Biochemist: The target is a LytTR family DNA-binding domain-containing protein from Nibrella: MKIDATIIQIDHLTKILIAHIVMIEGDGNYSHLVTNTNHRHTSSTTLQKFALALPSFIRCHKHTIINPAYIVQINHPKKGLPGSLTLTLSTGALVEVSRRRAGETIQAVADTILYGQFLSDYPLVLLR

The starting nanobody, numbered sequentially along its chain, is: QVQLVESGGGLVQAGGSLRLSCAVSGRTDDIYMMGWFRQAPGKEREFVAGIILELDFTYVADSAKGRFTISRDNAKNSVYLQMDSLKPEDTALYYCAADESNNILLLLRPEKYDYWGQGTQVTVSS

Structure prediction before any mutation:
């Protein structure tokens, strides 16, 4: 796996724009990169290696990291009932947030929103 | 159907402390988030601190981080804003707000809160 600021190369023939990656899901043997066109790319690289290589992505579940640029809603479970937070993505996908990771996931999303408000007070600059 | 009443404002010298209270009554079963906002004369209303009730997750604006703490007391149906190390620039009308939406991304957005209190004045003198 090779990575720079904008592209991740998962094998000799496959380069993916990081901005086009919506989420990466692990199944124990492989990782599945889901793009904004809903295409899936399978890699033998572990989810942990992707999480380290993509520090801006949020690990919301043991087997899932999310590109925060695609999060449009965080859904609280119905009050008084058991359940987990879920993320609604701009692609329409619903993704579970594990209870263990709920606090850090909310913190990371909140920091992203606050960062956006900061930029509205200053001229826009390149974001990575 | 939800009523919010702020109290605890007043006049205080710089460096002092105040504790604001927000009493919540009515139909509270669907309130997921509460926040404190403030508005100084001639300025827009700004987020100060917020809480996601079932998670006890709190978030404080950068201008207040390290100085203000939001908390709740479920037995009294109340949310508090502890304000320490107060500065003259903290002078504003402080509002408590509550939200029925379960979309946590709206925590910082004043226009998305469903219910508002009347506000309590905080004045910090030099």

Structural biologist: All structures and binding outcomes here are computed predictions, not laboratory measurements.

Biochemist: What does Y32P + F57Y + R109E do to the nanobody?

Structural biologist: It scores below the starting design, which remains our baseline. Originally, binder Y32 rests against target H76 and K79, F57 lies on target I106 and Q107, and R109 only grazes target Q117. The variant has no reliable placement, so I can only suggest that proline restricts the CDR1 loop or that the added hydroxyl fits poorly.

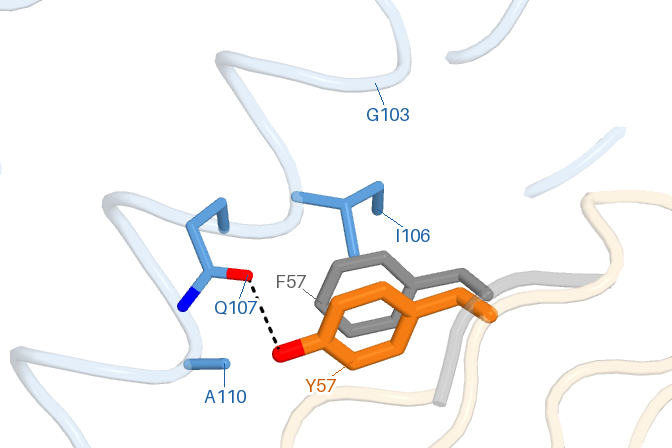
F57Y near target G103, I106, Q107 and A110, with the old side chain gray, the new one orange and target residues blue. Only one of the repeated predictions is pictured each time, with dashes for its possible hydrogen bonds; a bond that most other predictions lack is treated as absent in the text.

Biochemist: How about L55Q + F57R + Y59T, all in CDR2?

Structural biologist: That is predicted to weaken binding. In the baseline, L55 touches target L85, while Y59 covers target Q107 and A110 and hydrogen bonds to D111. The new contacts are uncertain, but replacing a leucine and two rings with polar side chains probably suits this partly hydrophobic surface badly.

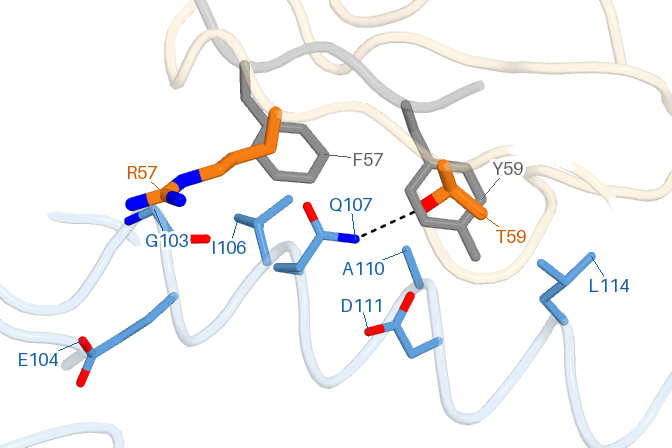
F57R and Y59T beside target I106, Q107, A110 and D111.

Biochemist: And two tryptophans, Y59W + L105W?

Structural biologist: The pair is predicted to be damaging. Binder L105, in CDR3, nestles among target V72, Q73, I74, V109 and I113, where tryptophan may be too bulky. Binder position 59 also loses its hydroxyl, a likely partner for target D111. Without a dependable model of this complex, both explanations are tentative.

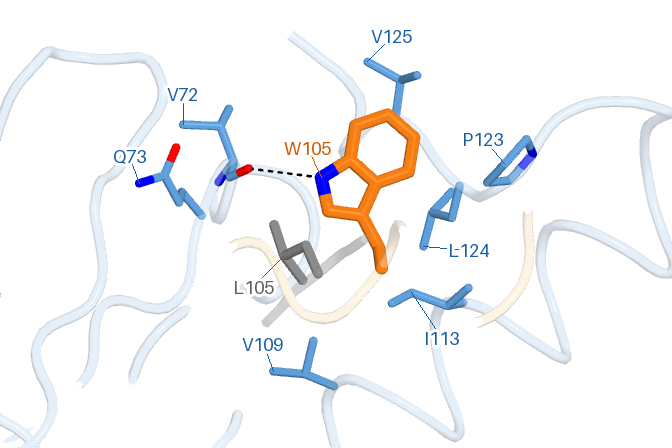
L105W among target V72, Q73, V109 and I113.

Biochemist: What happens with L55M + F57V?

Structural biologist: It scores below the baseline, and its position on the target is unresolved. Both side chains remain hydrophobic, which suggests that shape matters too. Valine may not span target I106 and Q107 as phenylalanine does, and flexible methionine may settle less well against target L85.

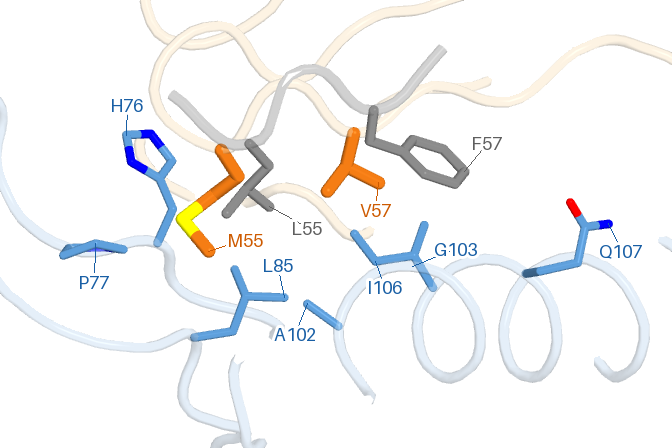
L55M and F57V with target H76, L85, I106 and Q107.

Biochemist: Where does Y32R + F57I land?

Structural biologist: It also scores below the baseline, with no trustworthy geometry to inspect. Arginine would put a positive charge where tyrosine meets target H76 and K79, possibly repelling that lysine. Isoleucine, meanwhile, removes the flat ring that lies against the target helix at I106 and Q107.

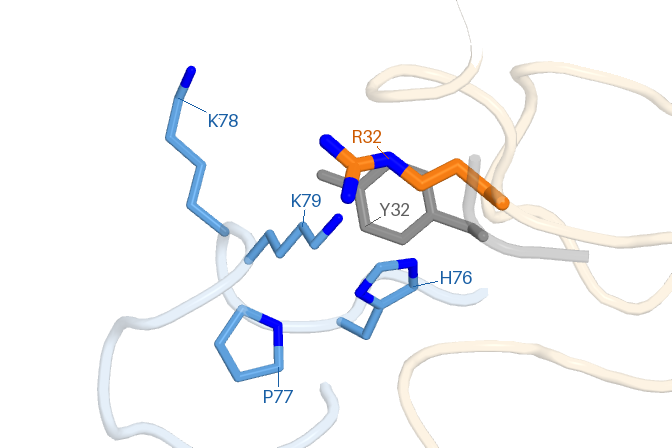
Y32R beside target H76, P77, K78 and K79.

Biochemist: What about L105V + L108T in CDR3?

Structural biologist: Binding is predicted to weaken. Binder L105 reaches target V109 and I113, and L108 touches target L114. Shorter side chains, one of them polar, might leave these hydrophobic residues poorly covered, although the modelled complex is too uncertain to confirm that.

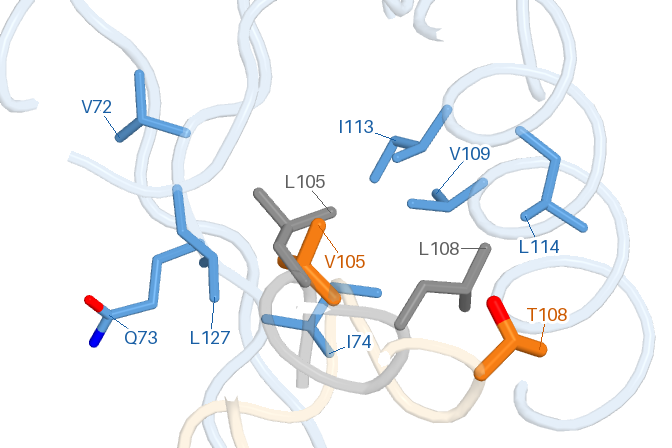
L105V and L108T near target I74, V109, I113 and L114.

Biochemist: How does Y32V + N102Q + L105I fare?

Structural biologist: It scores far above the starting design and becomes the baseline. Binder V32 keeps contact with target H76 but lets go of K79. Q102 retains the backbone-to-backbone hydrogen bond with target H76, trading a further bond for packing against H76 and K78. I105 keeps leucine's neighbours and adds target I71. The extra CDR3 packing may outweigh the losses, which include binder T28's backbone bond to target K79, but no single change can be credited.

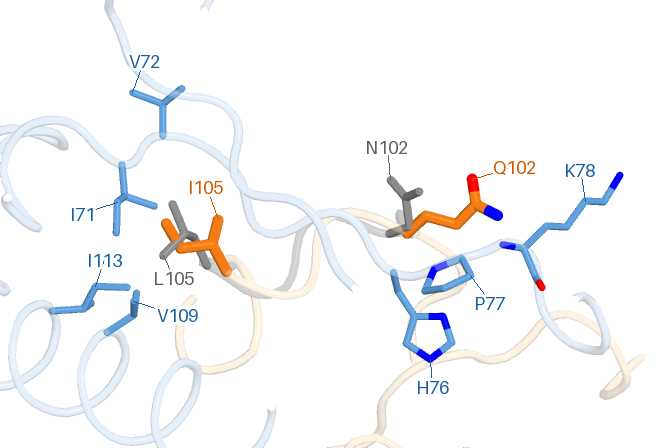
L105I and N102Q with target I71, V72, H76, K78 and I113.

Biochemist: From there, what does Q102N + I105R + L108F do?

Structural biologist: It is predicted to be severely damaging, and no clear binding arrangement emerges. I suspect arginine, which brings a charge into the hydrophobic patch around target I74, V109 and I113. However, binder Q102's packing on target H76 and K78, and L108's on target A110 and L114, may also be disturbed.

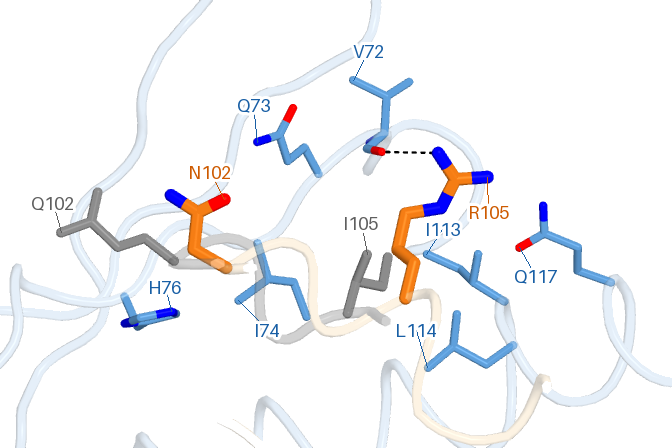
I105R and Q102N near target V72, I74, H76 and I113.

Biochemist: And D99L + I104V + L108F?

Structural biologist: This combination is predicted to be advantageous and is carried forward. Binder V104 preserves the backbone pairing with target I74 but no longer reaches L85 or I106. F108 touches target A110 without L114, and binder position 99 has no steady contact before or after. Binder T28 regains its bond to target K79, while I105 slips away from target Q73 and I74. With so much packing lost, the contacts don't readily explain the improvement.

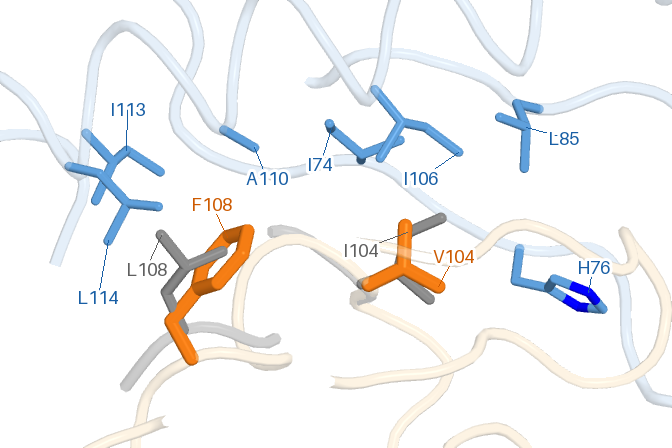
I104V and L108F with target I74, H76, I106, A110 and L114.

Biochemist: What is the result for I52T + L55M + Y59N?

Structural biologist: It scores far below the baseline. There, binder I52 meets target I106, L55 meets target H76 and L85, and Y59 spans target Q107, A110 and L114 while bonding to D111. The variant cannot be placed with confidence, but small polar residues at 52 and 59 plausibly give up much of that helix coverage.

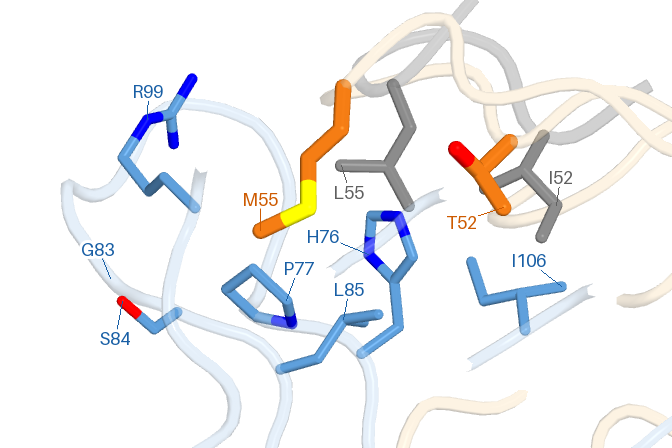
L55M and I52T near target H76, L85 and I106.

Biochemist: How does E54D + F57Q compare?

Structural biologist: It is predicted to weaken binding. Binder D54 still touches target H76 and K79 and forms a salt bridge with K79, but loses glutamate's hydrogen bond to the target G80 backbone. Q57 merely brushes target G103, whereas phenylalanine covers G103, I106 and Q107. Binder Y59 shifts from target A110 toward I106, I52 loses target I106, and T28 loses its bond. The salt bridge apparently cannot compensate.

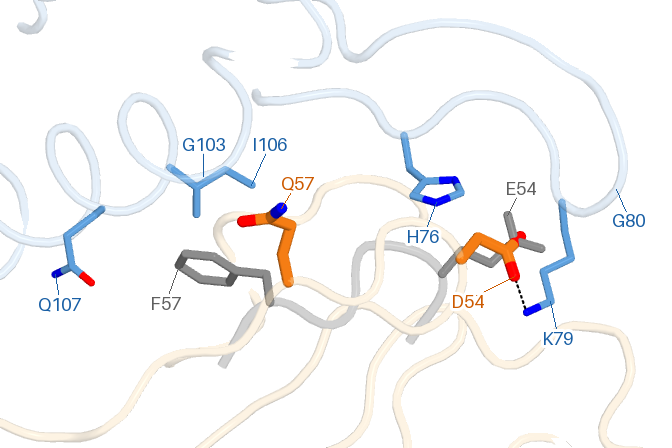
E54D and F57Q with target K79, G80, G103, I106 and Q107.

Biochemist: What follows from T28V + F57L + Y59G?

Structural biologist: Predicted binding weakens sharply, leaving no credible view of the new contacts. Binder T28 bonds to target K79 through its backbone, which valine could also do. The likelier cost is removing both rings from the target helix, with glycine offering no side chain to reach target D111.

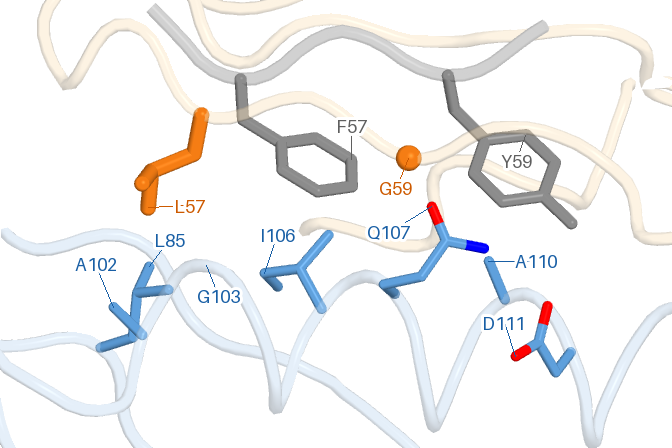
F57L and Y59G beside target G103, I106, Q107, A110 and D111.

Biochemist: And E54Q + Y59E + F108I?

Structural biologist: That scores far below the baseline too, and its placement is uncertain. Charge may contribute, since the binder loses a negative charge beside target K79 and gains one near the acidic target D111. The ring against target A110 disappears as well.

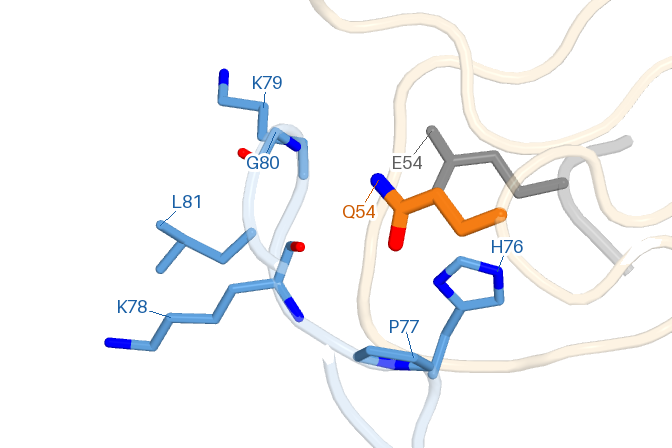
E54Q beside target H76, K78, K79 and G80.

Biochemist: What about E54L + Y59R + N103S?

Structural biologist: It is predicted to be highly damaging. Arginine could in principle pair with target D111, but no convincing complex supports that. Leucine cannot make glutamate's side-chain bond to target G80, and serine may be too short to replace binder N103, which touches target Q73 and bonds to the I74 backbone.

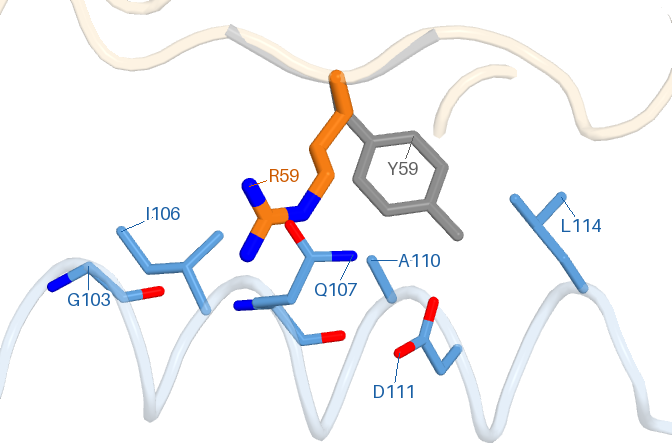
Y59R, laid onto the baseline's pose, near target Q107, A110, D111 and L114.

Biochemist: How does I105L + L106D turn out?

Structural biologist: It is predicted to strengthen binding and becomes the baseline. Binder L105 keeps target I113 and exchanges V109 for Q73 and I74 on the target strand. Binder Q102 gains a hydrogen bond to the target H76 backbone, while V104 loses contact with H76. Neither leucine nor aspartate at binder position 106 touches the target steadily. A better fit along the strand may help, but an indirect effect of aspartate is also possible.

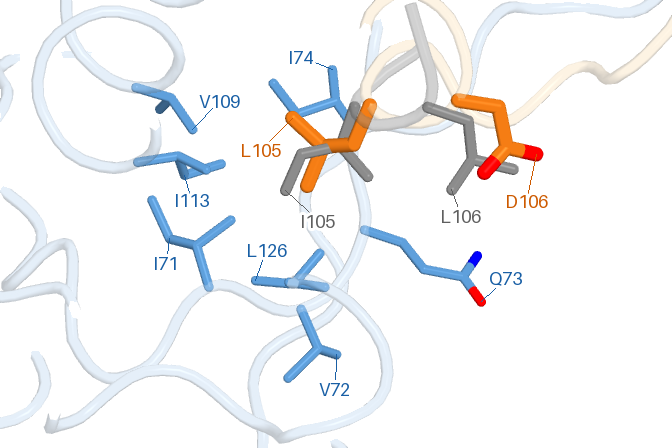
I105L and L106D with target Q73, I74, V109 and I113.

Biochemist: What does I31W + Y59V give?

Structural biologist: It scores below the baseline. Binder I31's backbone bond to target K79 disappears, and tryptophan finds no stable partner. V59 touches target I106 and Q107 but gives up A110, L114 and the D111 hydrogen bond. Binder F47 picks up target L114, and V60 and K65 reach target Q107, yet T28 and E54 lose their bonds and F57 loses Q107. The new contacts seem a poor exchange.

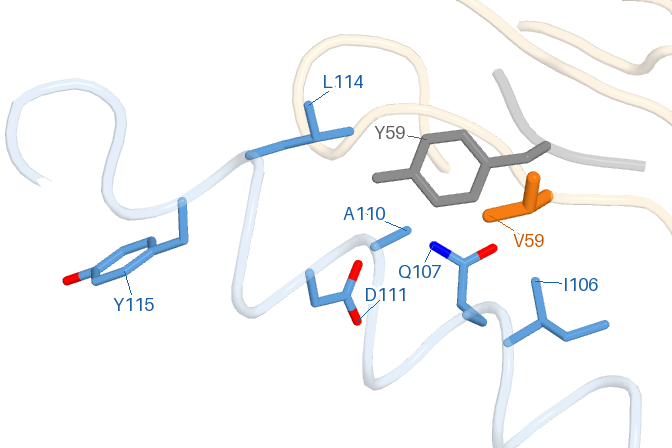
Y59V near target I106, Q107, A110, D111 and L114.

Biochemist: And L105W + R109L?

Structural biologist: The prediction is much weaker binding. Binder W105 bonds to the target V72 backbone and gains neighbours including target L124 and L126, but leaves I74. Binder N103 also loses its bond to target I74, and L109 lacks arginine's faint contact with target V125 and R128. The large ring may nudge CDR3 out of alignment with the strand despite touching more of the target.

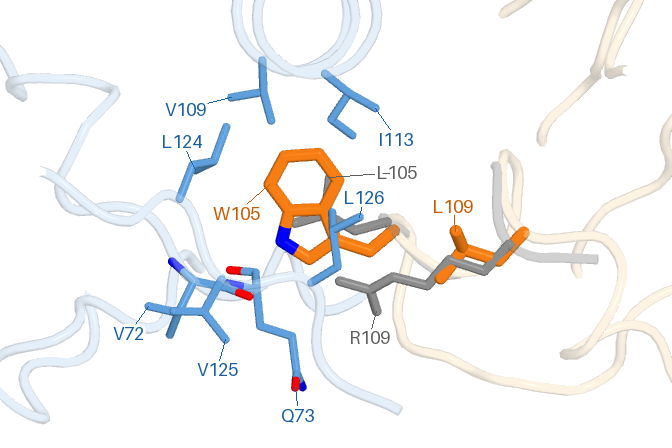
L105W and R109L among target V72, I113, L124, V125 and L126.

Biochemist: What happens with I52L + L53W + Q102N?

Structural biologist: It is predicted to be damaging. Binder position 52 switches from target I106 to H76, and W53 reaches target K79 where leucine has no steady contact. N102 keeps the backbone pairing with target H76 but lacks glutamine's additional bonds to the H76 and P77 backbone, perhaps because it is shorter.

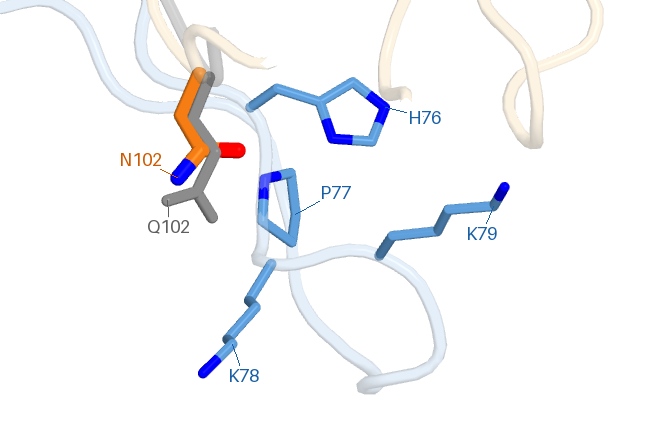
Q102N beside target H76, P77, K78 and K79.

Biochemist: Which design is best overall?

Structural biologist: The one carrying Y32V + D99L + N102Q + I104V + L106D + L108F, with leucine restored at 105. It scores far above the start and has a confidently predicted interface: QVQLVESGGGLVQAGGSLRLSCAVSGRTDDIVMMGWFRQAPGKEREFVAGIILELDFTYVADSAKGRFTISRDNAKNSVYLQMDSLKPEDTALYYCAALESQNVLDLFRPEKYDYWGQGTQVTVSS

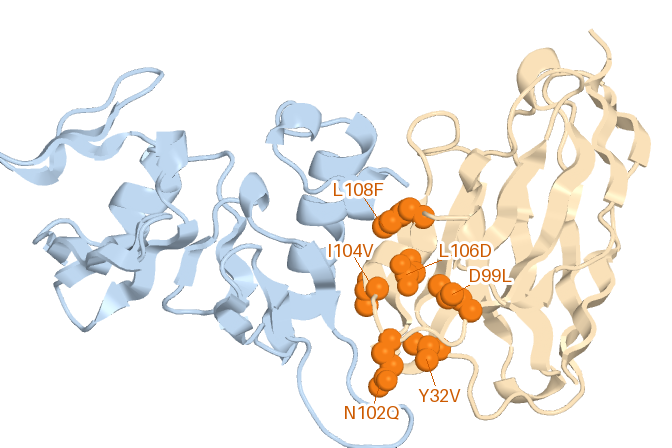
The whole final complex, with the target pale blue, the binder pale orange and side chains that differ from the start as orange spheres.

Biochemist: So what does this target want from a binder?

Structural biologist: The predictions favor a CDR3 that hydrogen bonds along the target backbone at I74 and H76, using binder Q102, N103 and valine or isoleucine at 104. Beside them, leucine or isoleucine at 105 and phenylalanine or leucine at 108 cover hydrophobic surface. In CDR2, they favor aromatic F57 and Y59 against the target helix, with tyrosine bonding to target D111, supported by aliphatic I52 and L55. Binder E54 and the CDR1 backbone hold the target loop around K79 and G80, with V32 against target H76.

They disfavor replacing either CDR2 ring, altering E54, or putting tryptophan or arginine at binder position 105. Since every variant combines changes, each preference is an inference, but preserving backbone bonds and well-fitted hydrophobic contacts appears to matter more than adding bulk.